Editing a nanobody against an LTD domain-containing protein from Massilia

A tyrosine marks the site on this target, an LTD domain-containing protein from Massilia. It lies on a face of beta strands, among aromatic, small hydrophobic and polar side chains. All structures and binding effects described here were predicted by computation, and none was measured.

Target sequence, possibly a single domain: MLKIVNVNNTGVLQSEHVFLAVQANCNLGDYLLTDSTYGSDDEPSNKLRHVFFFPKLEVKQGQYVVLWTQSGRYSAGATTTNQVQHNVYWGLKETVWNVNGDRAFLFTAPRAQRSSLTVGPKKR

Starting nanobody: QVQLVESGGGVVQPGRSLRLSCAASGSISSLNKMGWYRQAPGKQRELVASIFVNVDLPNYADSVKGRFTISRDNSKNTMYLQMNSLKPEDTAVYYCYAAREIGSNSLIIQFEIYWGQGTQVTVSS

Computed backbone of the complex, before any changes:
Amino acid sequence: MLKIVNVNNTGVLQSEHVFLAVQANCNLGDYLLTDSTYGSDDEPSNKLRHVFFFPKLEVKQGQYVVLWTQSGRYSAGATTTNQVQHNVYWGLKETVWNVNGDRAFLFTAPRAQRSSLTVGPKKR
Amino acid sequence: QVQLVESGGGVVQPGRSLRLSCAASGSISSLNKMGWYRQAPGKQRELVASIFVNVDLPNYADSVKGRFTISRDNSKNTMYLQMNSLKPEDTAVYYCYAAREIGSNSLIIQFEIYWGQGTQVTVSS
Repeated sequence: MLKIVNVNNTGVLQSEHVFLAVQANCNLGDYLLTDSTYGSDDEPSNKLRHVFFFPKLEVKQGQYVVLWTQSGRYSAGATTTNQVQHNVYWGLKETVWNVNGDRAFLFTAPRAQRSSLTVGPKKR
Repeated sequence: QVQLVESGGGVVQPGRSLRLSCAASGSISSLNKMGWYRQAPGKQRELVASIFVNVDLPNYADSVKGRFTISRDNSKNTMYLQMNSLKPEDTAVYYCYAAREIGSNSLIIQFEIYWGQGTQVTVSS
């Protein structure tokens, strides 16, 4: 199970990130994260501006996941206190967490439970 | 900077309880985790319990599971350790700690660690 712990360095593209903790062994690919401004109660608004689908990755209890707003390539390392840290990157050119009342939502979205249909001709 | 003020240590008989408190002040908005380490004479400092500041995810050393409970009062920025069924092996100096995330362009999260001054817990008959 993955949990949001904090959103730090908001408004500074090169250091803005969401800090997540792995509470129990899981695959990150079963999760997505989004921002929302001004939803009712604890619900996201229908004006979702940014969505992040986590990559397929097995993670273990006690590890950390850091979602950086900026561009970068997946890496894993250790924090300065020796926890395993997985770095994933949104790849955005502007910050996400800019407005009072911005919320981070983490959803479970298991890949086996998704339905999709391609609309129109596609492929490049 | 973060200041940590501990209280609640003392001398107790085996099987009794103590409650430790740790109040945090200063630059606390970027605290990630708080917790307790202990150090008995001649031993290394060891983790006892920890909790994330913004989410109820406690972690316990195996030697204290089921006997100790860590909790936090967000309105007071205070962390507690309830220590039940104390044993002579629990005798140690107990240190509150806090990990603050340092804001930088680092791709590795850097934690700055703050320690309290320690409070003695002695369990003896």

Numbering is sequential along each chain. That tyrosine, the target's Tyr64, met all three binding loops of the nanobody: Lys33 in CDR1, Phe52 in CDR2 and Phe111 in CDR3. Each step edited the best design so far and was compared with it.

The first step made V55N and L107P. Binder Val55 had rested on target Val5, while the Leu107 backbone hydrogen-bonded to target Gln85 and Asn87. The pair was predicted to improve binding and was kept. Asn55 added a hydrogen bond to the target's Ile4 backbone, Pro107 settled against target Trp68, and Lys33 reached target Thr81 and Gln83. These gains apparently outweighed lost bonds to target Asn6, Asn8 and Asn87.

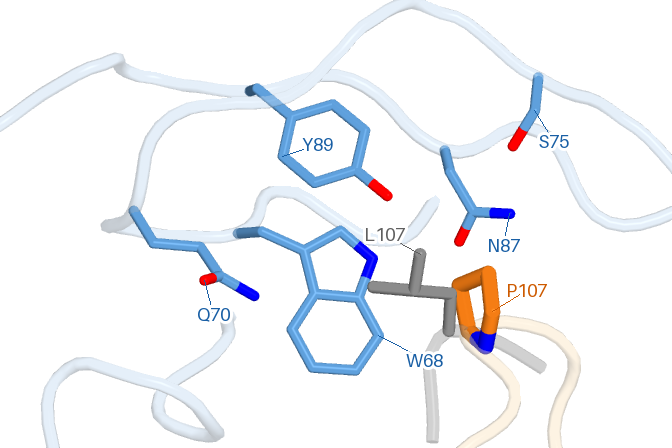
L107P is shown with the old side chain gray, the new one orange, and target residues including Trp68, Asn87 and Tyr89 blue. In every panel, a dashed line is a polar contact in that particular model; the text counts only contacts that most of the models share.

Next came F52V and P107L. Binder Phe52 had covered target Val5, Phe19, Ala21 and Tyr64, and Pro107 lay on target Trp68. The variant was a far poorer predicted binder, with no reliable placement. Leucine at 107 had been tolerated at the start, so the likelier cause was a valine too small for that hydrophobic patch.

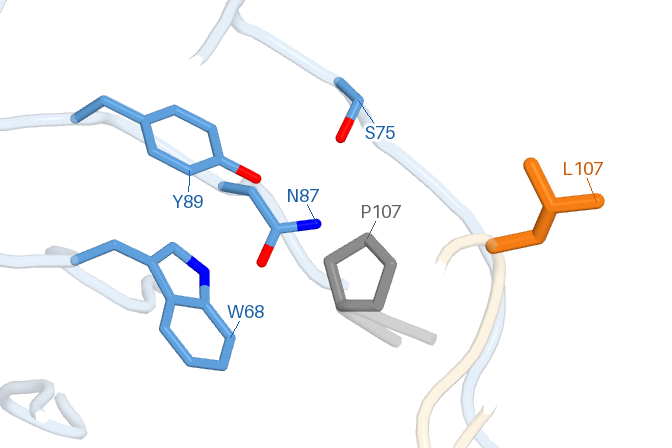
P107L is overlaid on the earlier pose near target Trp68, Asn87 and Tyr89.

Step three combined N54Y and Y97W. Binder Asn54 had hydrogen-bonded to the target's Val5 backbone, whereas Tyr97 made no lasting contact. The edits were predicted to impair binding severely. Tyr54 lay against target Val5 and Asn6 without that bond, probably a poor exchange, though Trp97, still off the target, may have contributed.

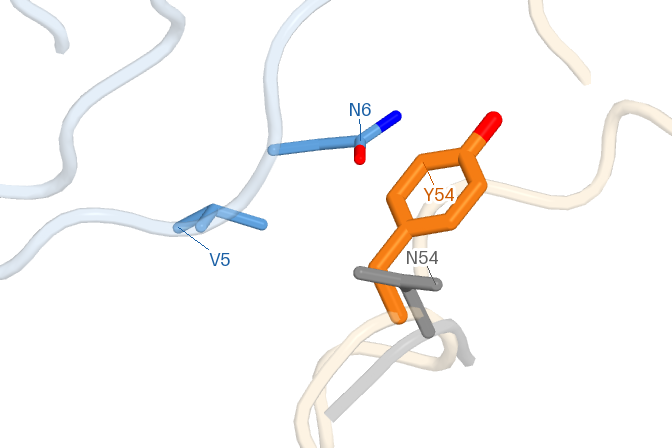
N54Y is shown beside target Val5 and Asn6.

F52Y and I113L then changed the binder's ring on the hydrophobic patch and a CDR3 residue touching target Thr81. This design was predicted to bind far more weakly. Leu113 still met Thr81, but Tyr52 no longer packed against target Tyr64. The added hydroxyl may have fitted badly in these largely nonpolar surroundings.

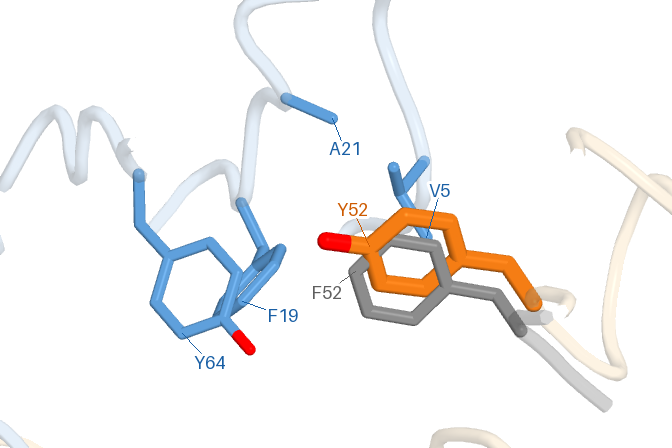
F52Y is shown among target Val5, Phe19, Ala21 and Tyr64.

The fifth step made I109N and I113H, where binder Ile109 had leaned on target Phe19 and Gln85, and Ile113 on target Thr81. Predicted binding was greatly impaired, and no convincing complex emerged. A polar amide would plausibly be a poor partner for the Phe19 ring, although the two edits could not be separated.

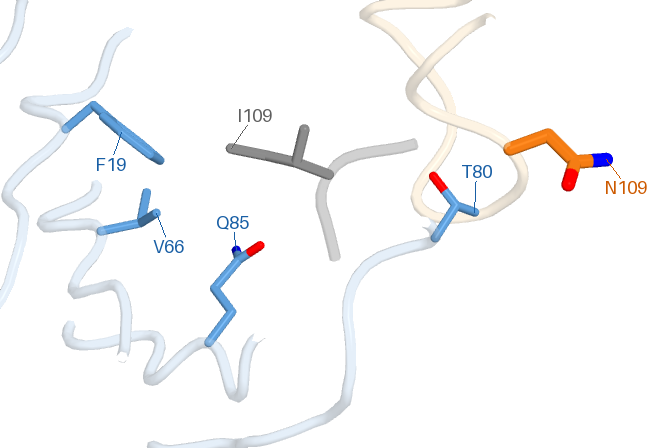
I109N is overlaid on the earlier pose near target Phe19, Val66 and Gln85.

K33H, P107S, I108Y and F111H came together. Binder Lys33 had bonded to target Tyr64, Thr81 and Gln83, and Pro107 touched target Trp68. Ile108 lay along target Gly77, Thr79 and Gln85, and Phe111 against target Tyr64, Thr79 and Thr81. The result was a much poorer predicted binder whose position was uncertain. With so much of the interface altered, no single edit could be blamed.

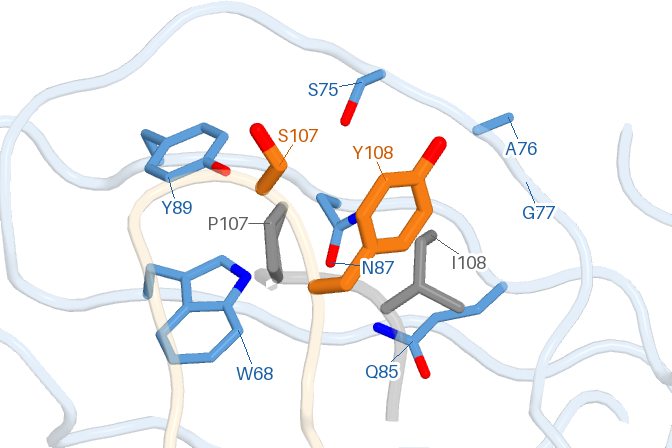
I108Y and P107S are shown near target Trp68, Gly77 and Gln85.

Step seven, I109Q with F111H, replaced the binder side chains resting on target Phe19 and Tyr64, respectively. The variant was predicted to bind much more weakly and could not be placed with confidence. Both replacements were more polar, suggesting that these target rings preferred hydrophobic cover.

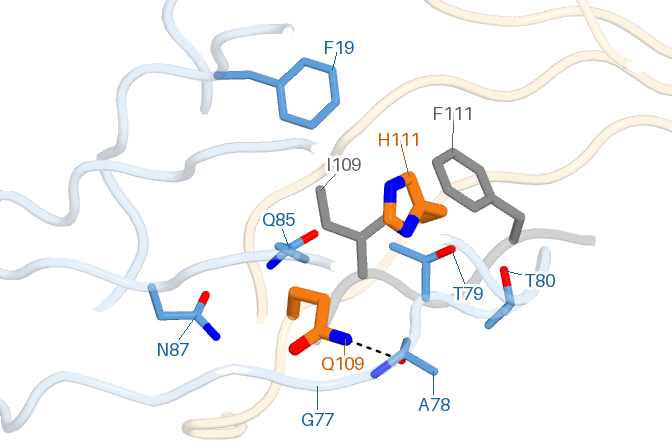
I109Q and F111H are shown near target Phe19, Thr79, Thr80 and Gln85.

A99D and I109F followed. Binder Ala99 had only grazed target Thr81, while Ile109 touched target Phe19 and Gln85. This was a better predicted binder, and both edits were carried forward. Asp99 stayed marginal, but Phe109 extended to target Val66, so fuller hydrophobic packing seemed the likelier reason. Binder Asn54 also regained its bond to target Asn6, while Lys33 let go of target Thr81 and Gln83, apparently dispensable contacts.

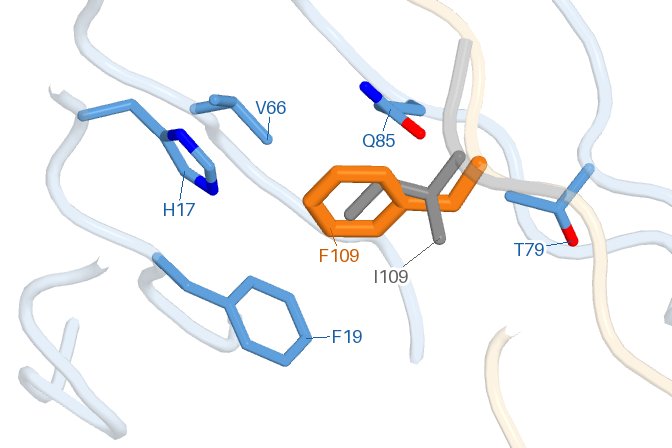
I109F is shown among target His17, Phe19, Val66 and Gln85.

The ninth step made K33I and I108H. Binder Lys33 had bonded to target Tyr64, and Ile108 covered target Gly77, Thr79 and Gln85. The pair was predicted to impair binding sharply. Ile33 touched Tyr64 without a hydrogen bond, His108 found no stable contact, and the nanobody shifted, separating Pro107 from target Trp68. Either original residue may have helped hold the loops in register.

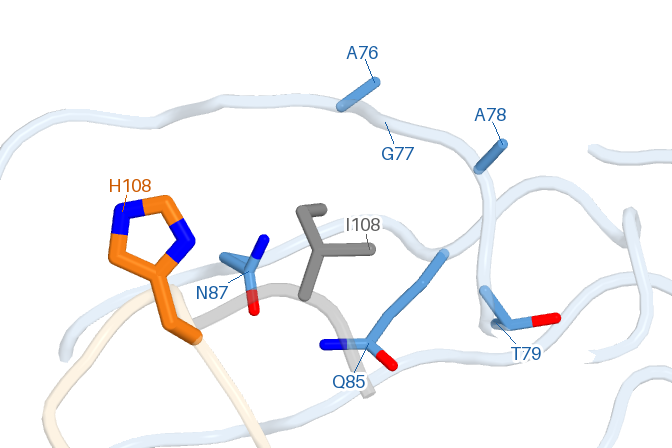
I108H is shown beside target Gly77, Thr79 and Gln85.

F52H and P107S next altered the binder's contacts with the target's Val5 patch and Trp68. The design was a far poorer predicted binder, without a trustworthy pose. Both edits put polar groups where nonpolar rings had packed, and either could have been costly.

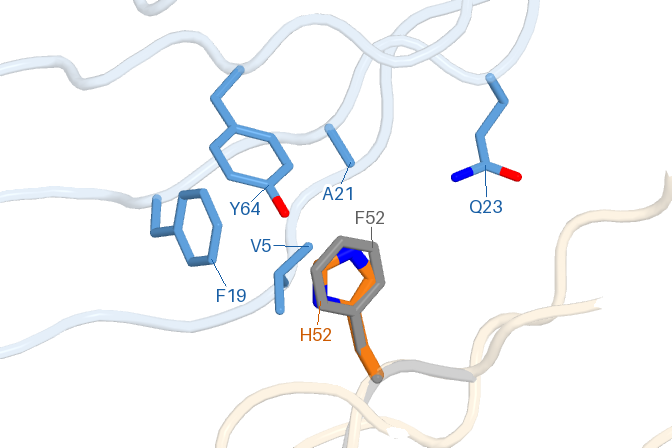
F52H is overlaid on the earlier pose among target Val5, Phe19, Ala21 and Tyr64.

Step eleven paired N55D with F111L. Binder Asn55 had bonded to the target's Ile4 backbone, and Phe111 spanned target Tyr64, Thr79 and Thr81. Binding was predicted to be much weaker, and the arrangement was unresolved. Aspartate lacks the amide's hydrogen-bond donor and leucine lacks the ring's broad face, so both were plausible causes.

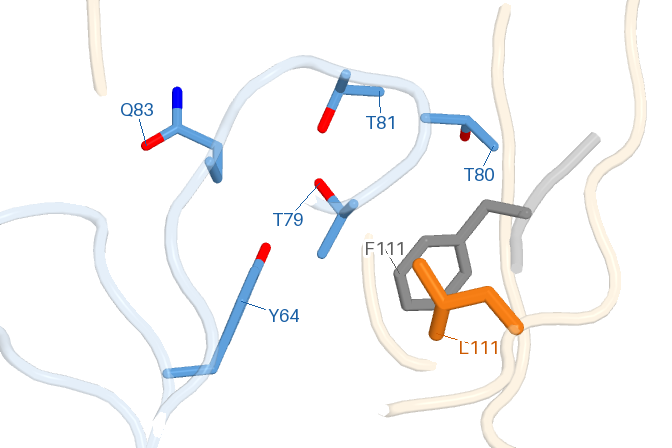
F111L is shown near target Tyr64, Thr79 and Thr81.

F52L and L57M both fell in CDR2, where Phe52 covered the hydrophobic patch and Leu57 lay against target Lys3 and Gln23. They were predicted to impair binding heavily, leaving no dependable complex to inspect. Since both replacements were hydrophobic, shape probably mattered too.

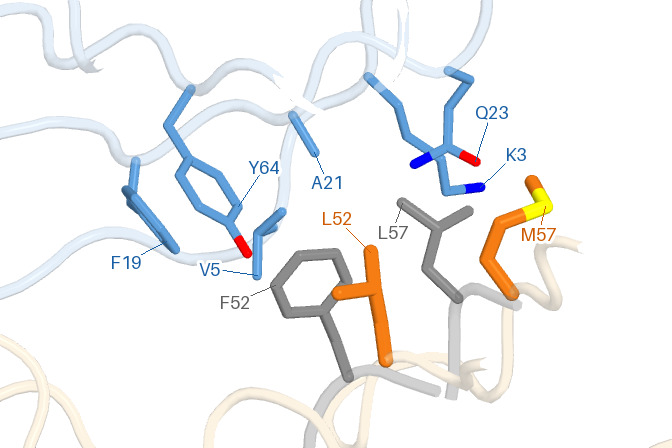
F52L and L57M are shown with target Lys3, Val5, Ala21, Gln23 and Tyr64.

Then came K33N and D99E. Binder Lys33 had bonded to target Tyr64, while Asp99 only brushed target Thr81. The variant was predicted to bind more weakly. Asn33 scarcely reached Tyr64, although Glu99 now bonded to it and to target Gln83. Those bonds apparently did not make up for the longer, positively charged lysine.

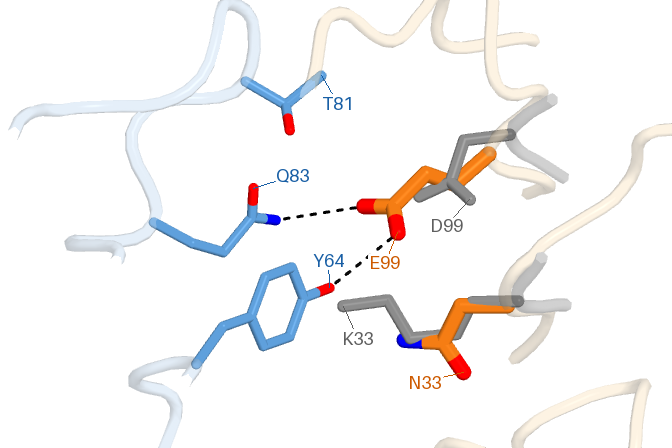
D99E and K33N are shown near target Tyr64, Thr81 and Gln83.

Step fourteen made F109L and F111P. Binder Phe109 had covered target Phe19, Val66 and Gln85, while Phe111 lay on target Tyr64 and bonded through its backbone to target Thr80. This was a much poorer predicted binder with no reliable placement. Losing both aromatic rings probably reduced packing, and proline, which lacks a backbone NH, may also have distorted the loop.

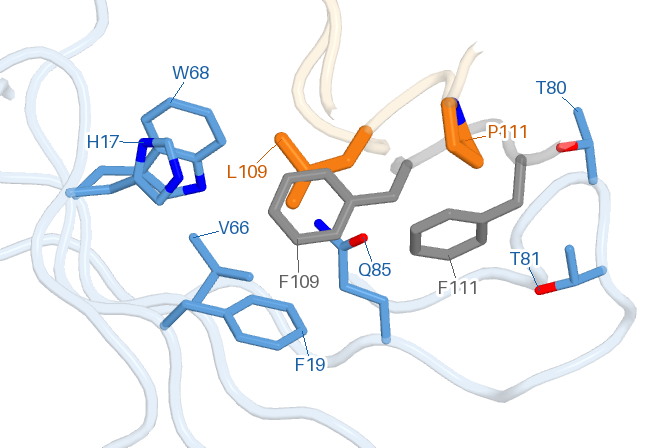
F109L and F111P are shown near target Phe19, Val66, Thr80 and Gln85.

N32Q, N54S, P107R and I113R were made together. Binder Asn32 had skimmed target Phe19 and Tyr64, Asn54 bonded to target Val5 and Asn6, and Pro107 and Ile113 touched target Trp68 and Thr81, respectively. The design was predicted to bind more tightly and became the best design so far. Arg107 lay across target Trp68 and Tyr89, bonded to target Gln70 and the Gln14 backbone, and restored a backbone bond to target Asn87. Ser54 kept the Val5 backbone bond, Gln32 and Arg113 made much the same contacts as before, and Phe109 gained target His17 and Trp68. Arginine suits such an aromatic, polar rim and was the likeliest contributor, though it was not tested alone.

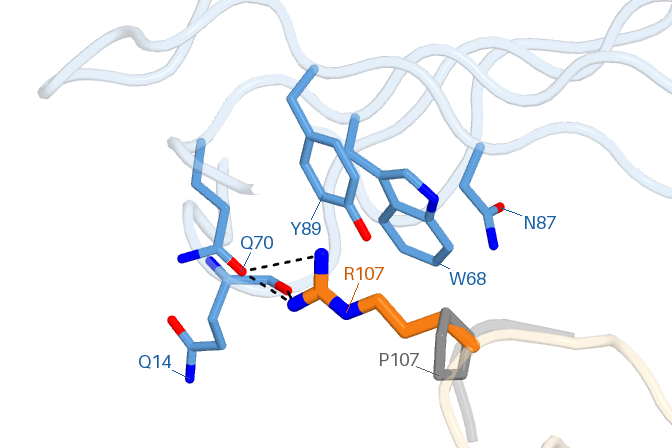
P107R is shown among target Gln14, Trp68, Gln70, Asn87 and Tyr89.

Step sixteen combined K33E, S54R, N55V and I102L. Binder Lys33 had bonded to target Tyr64, Ser54 and Asn55 held the target backbone around Ile4 and Val5, and Ile102 had no lasting contact. The set was predicted to impair binding. Glu33 still bonded to Tyr64 and Leu102 stayed clear, but Arg54 and Val55 lost the backbone bonds, a plausible cause. Binder Arg107 also slipped from target Gln70 and Tyr89.

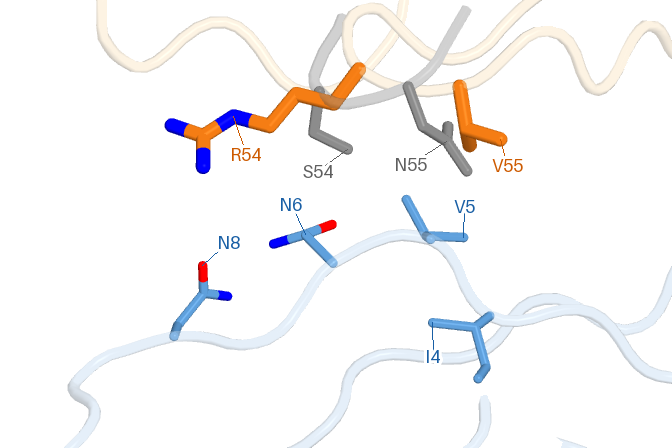
N55V and S54R are shown beside target Ile4, Val5 and Asn6.

The best design overall came from step fifteen and was a far better predicted binder than the start. It carried N32Q, N54S, V55N, A99D, L107R, I109F and I113R.

Final nanobody: QVQLVESGGGVVQPGRSLRLSCAASGSISSLQKMGWYRQAPGKQRELVASIFVSNDLPNYADSVKGRFTISRDNSKNTMYLQMNSLKPEDTAVYYCYADREIGSNSRIFQFERYWGQGTQVTVSS

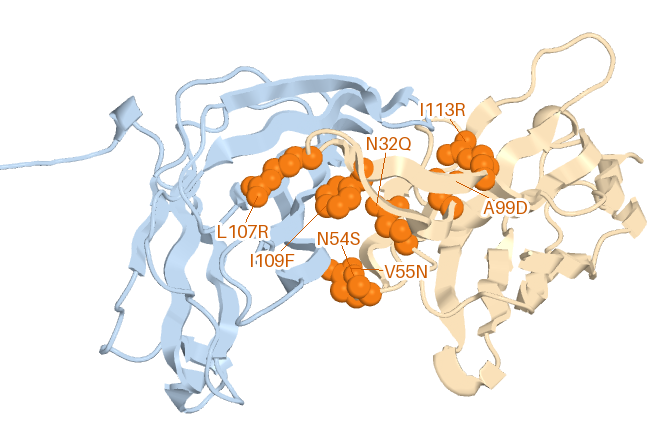
The final complex is shown with the target pale blue, the binder pale orange, and side chains that differ from the start as orange spheres.

Against this target, the predictions favored a hydrophobic center bordered by hydrogen bonds. The center was binder Phe52 on target Val5, Ala21 and Tyr64, Phe109 on target Phe19 and Val66, and Phe111 on target Tyr64 and Thr79, with aliphatic Ile108 and Leu57 alongside. Around it, they favored small polar residues at binder positions 54 and 55 to bond with the target backbone, lysine at 33 to reach target Tyr64, and arginine at 107 across target Trp68 and Tyr89. They disfavored replacing binder Phe52 or Phe111, putting polar side chains at 108 or 109, and adding bulk at 54, although each preference was inferred from edits made in combination.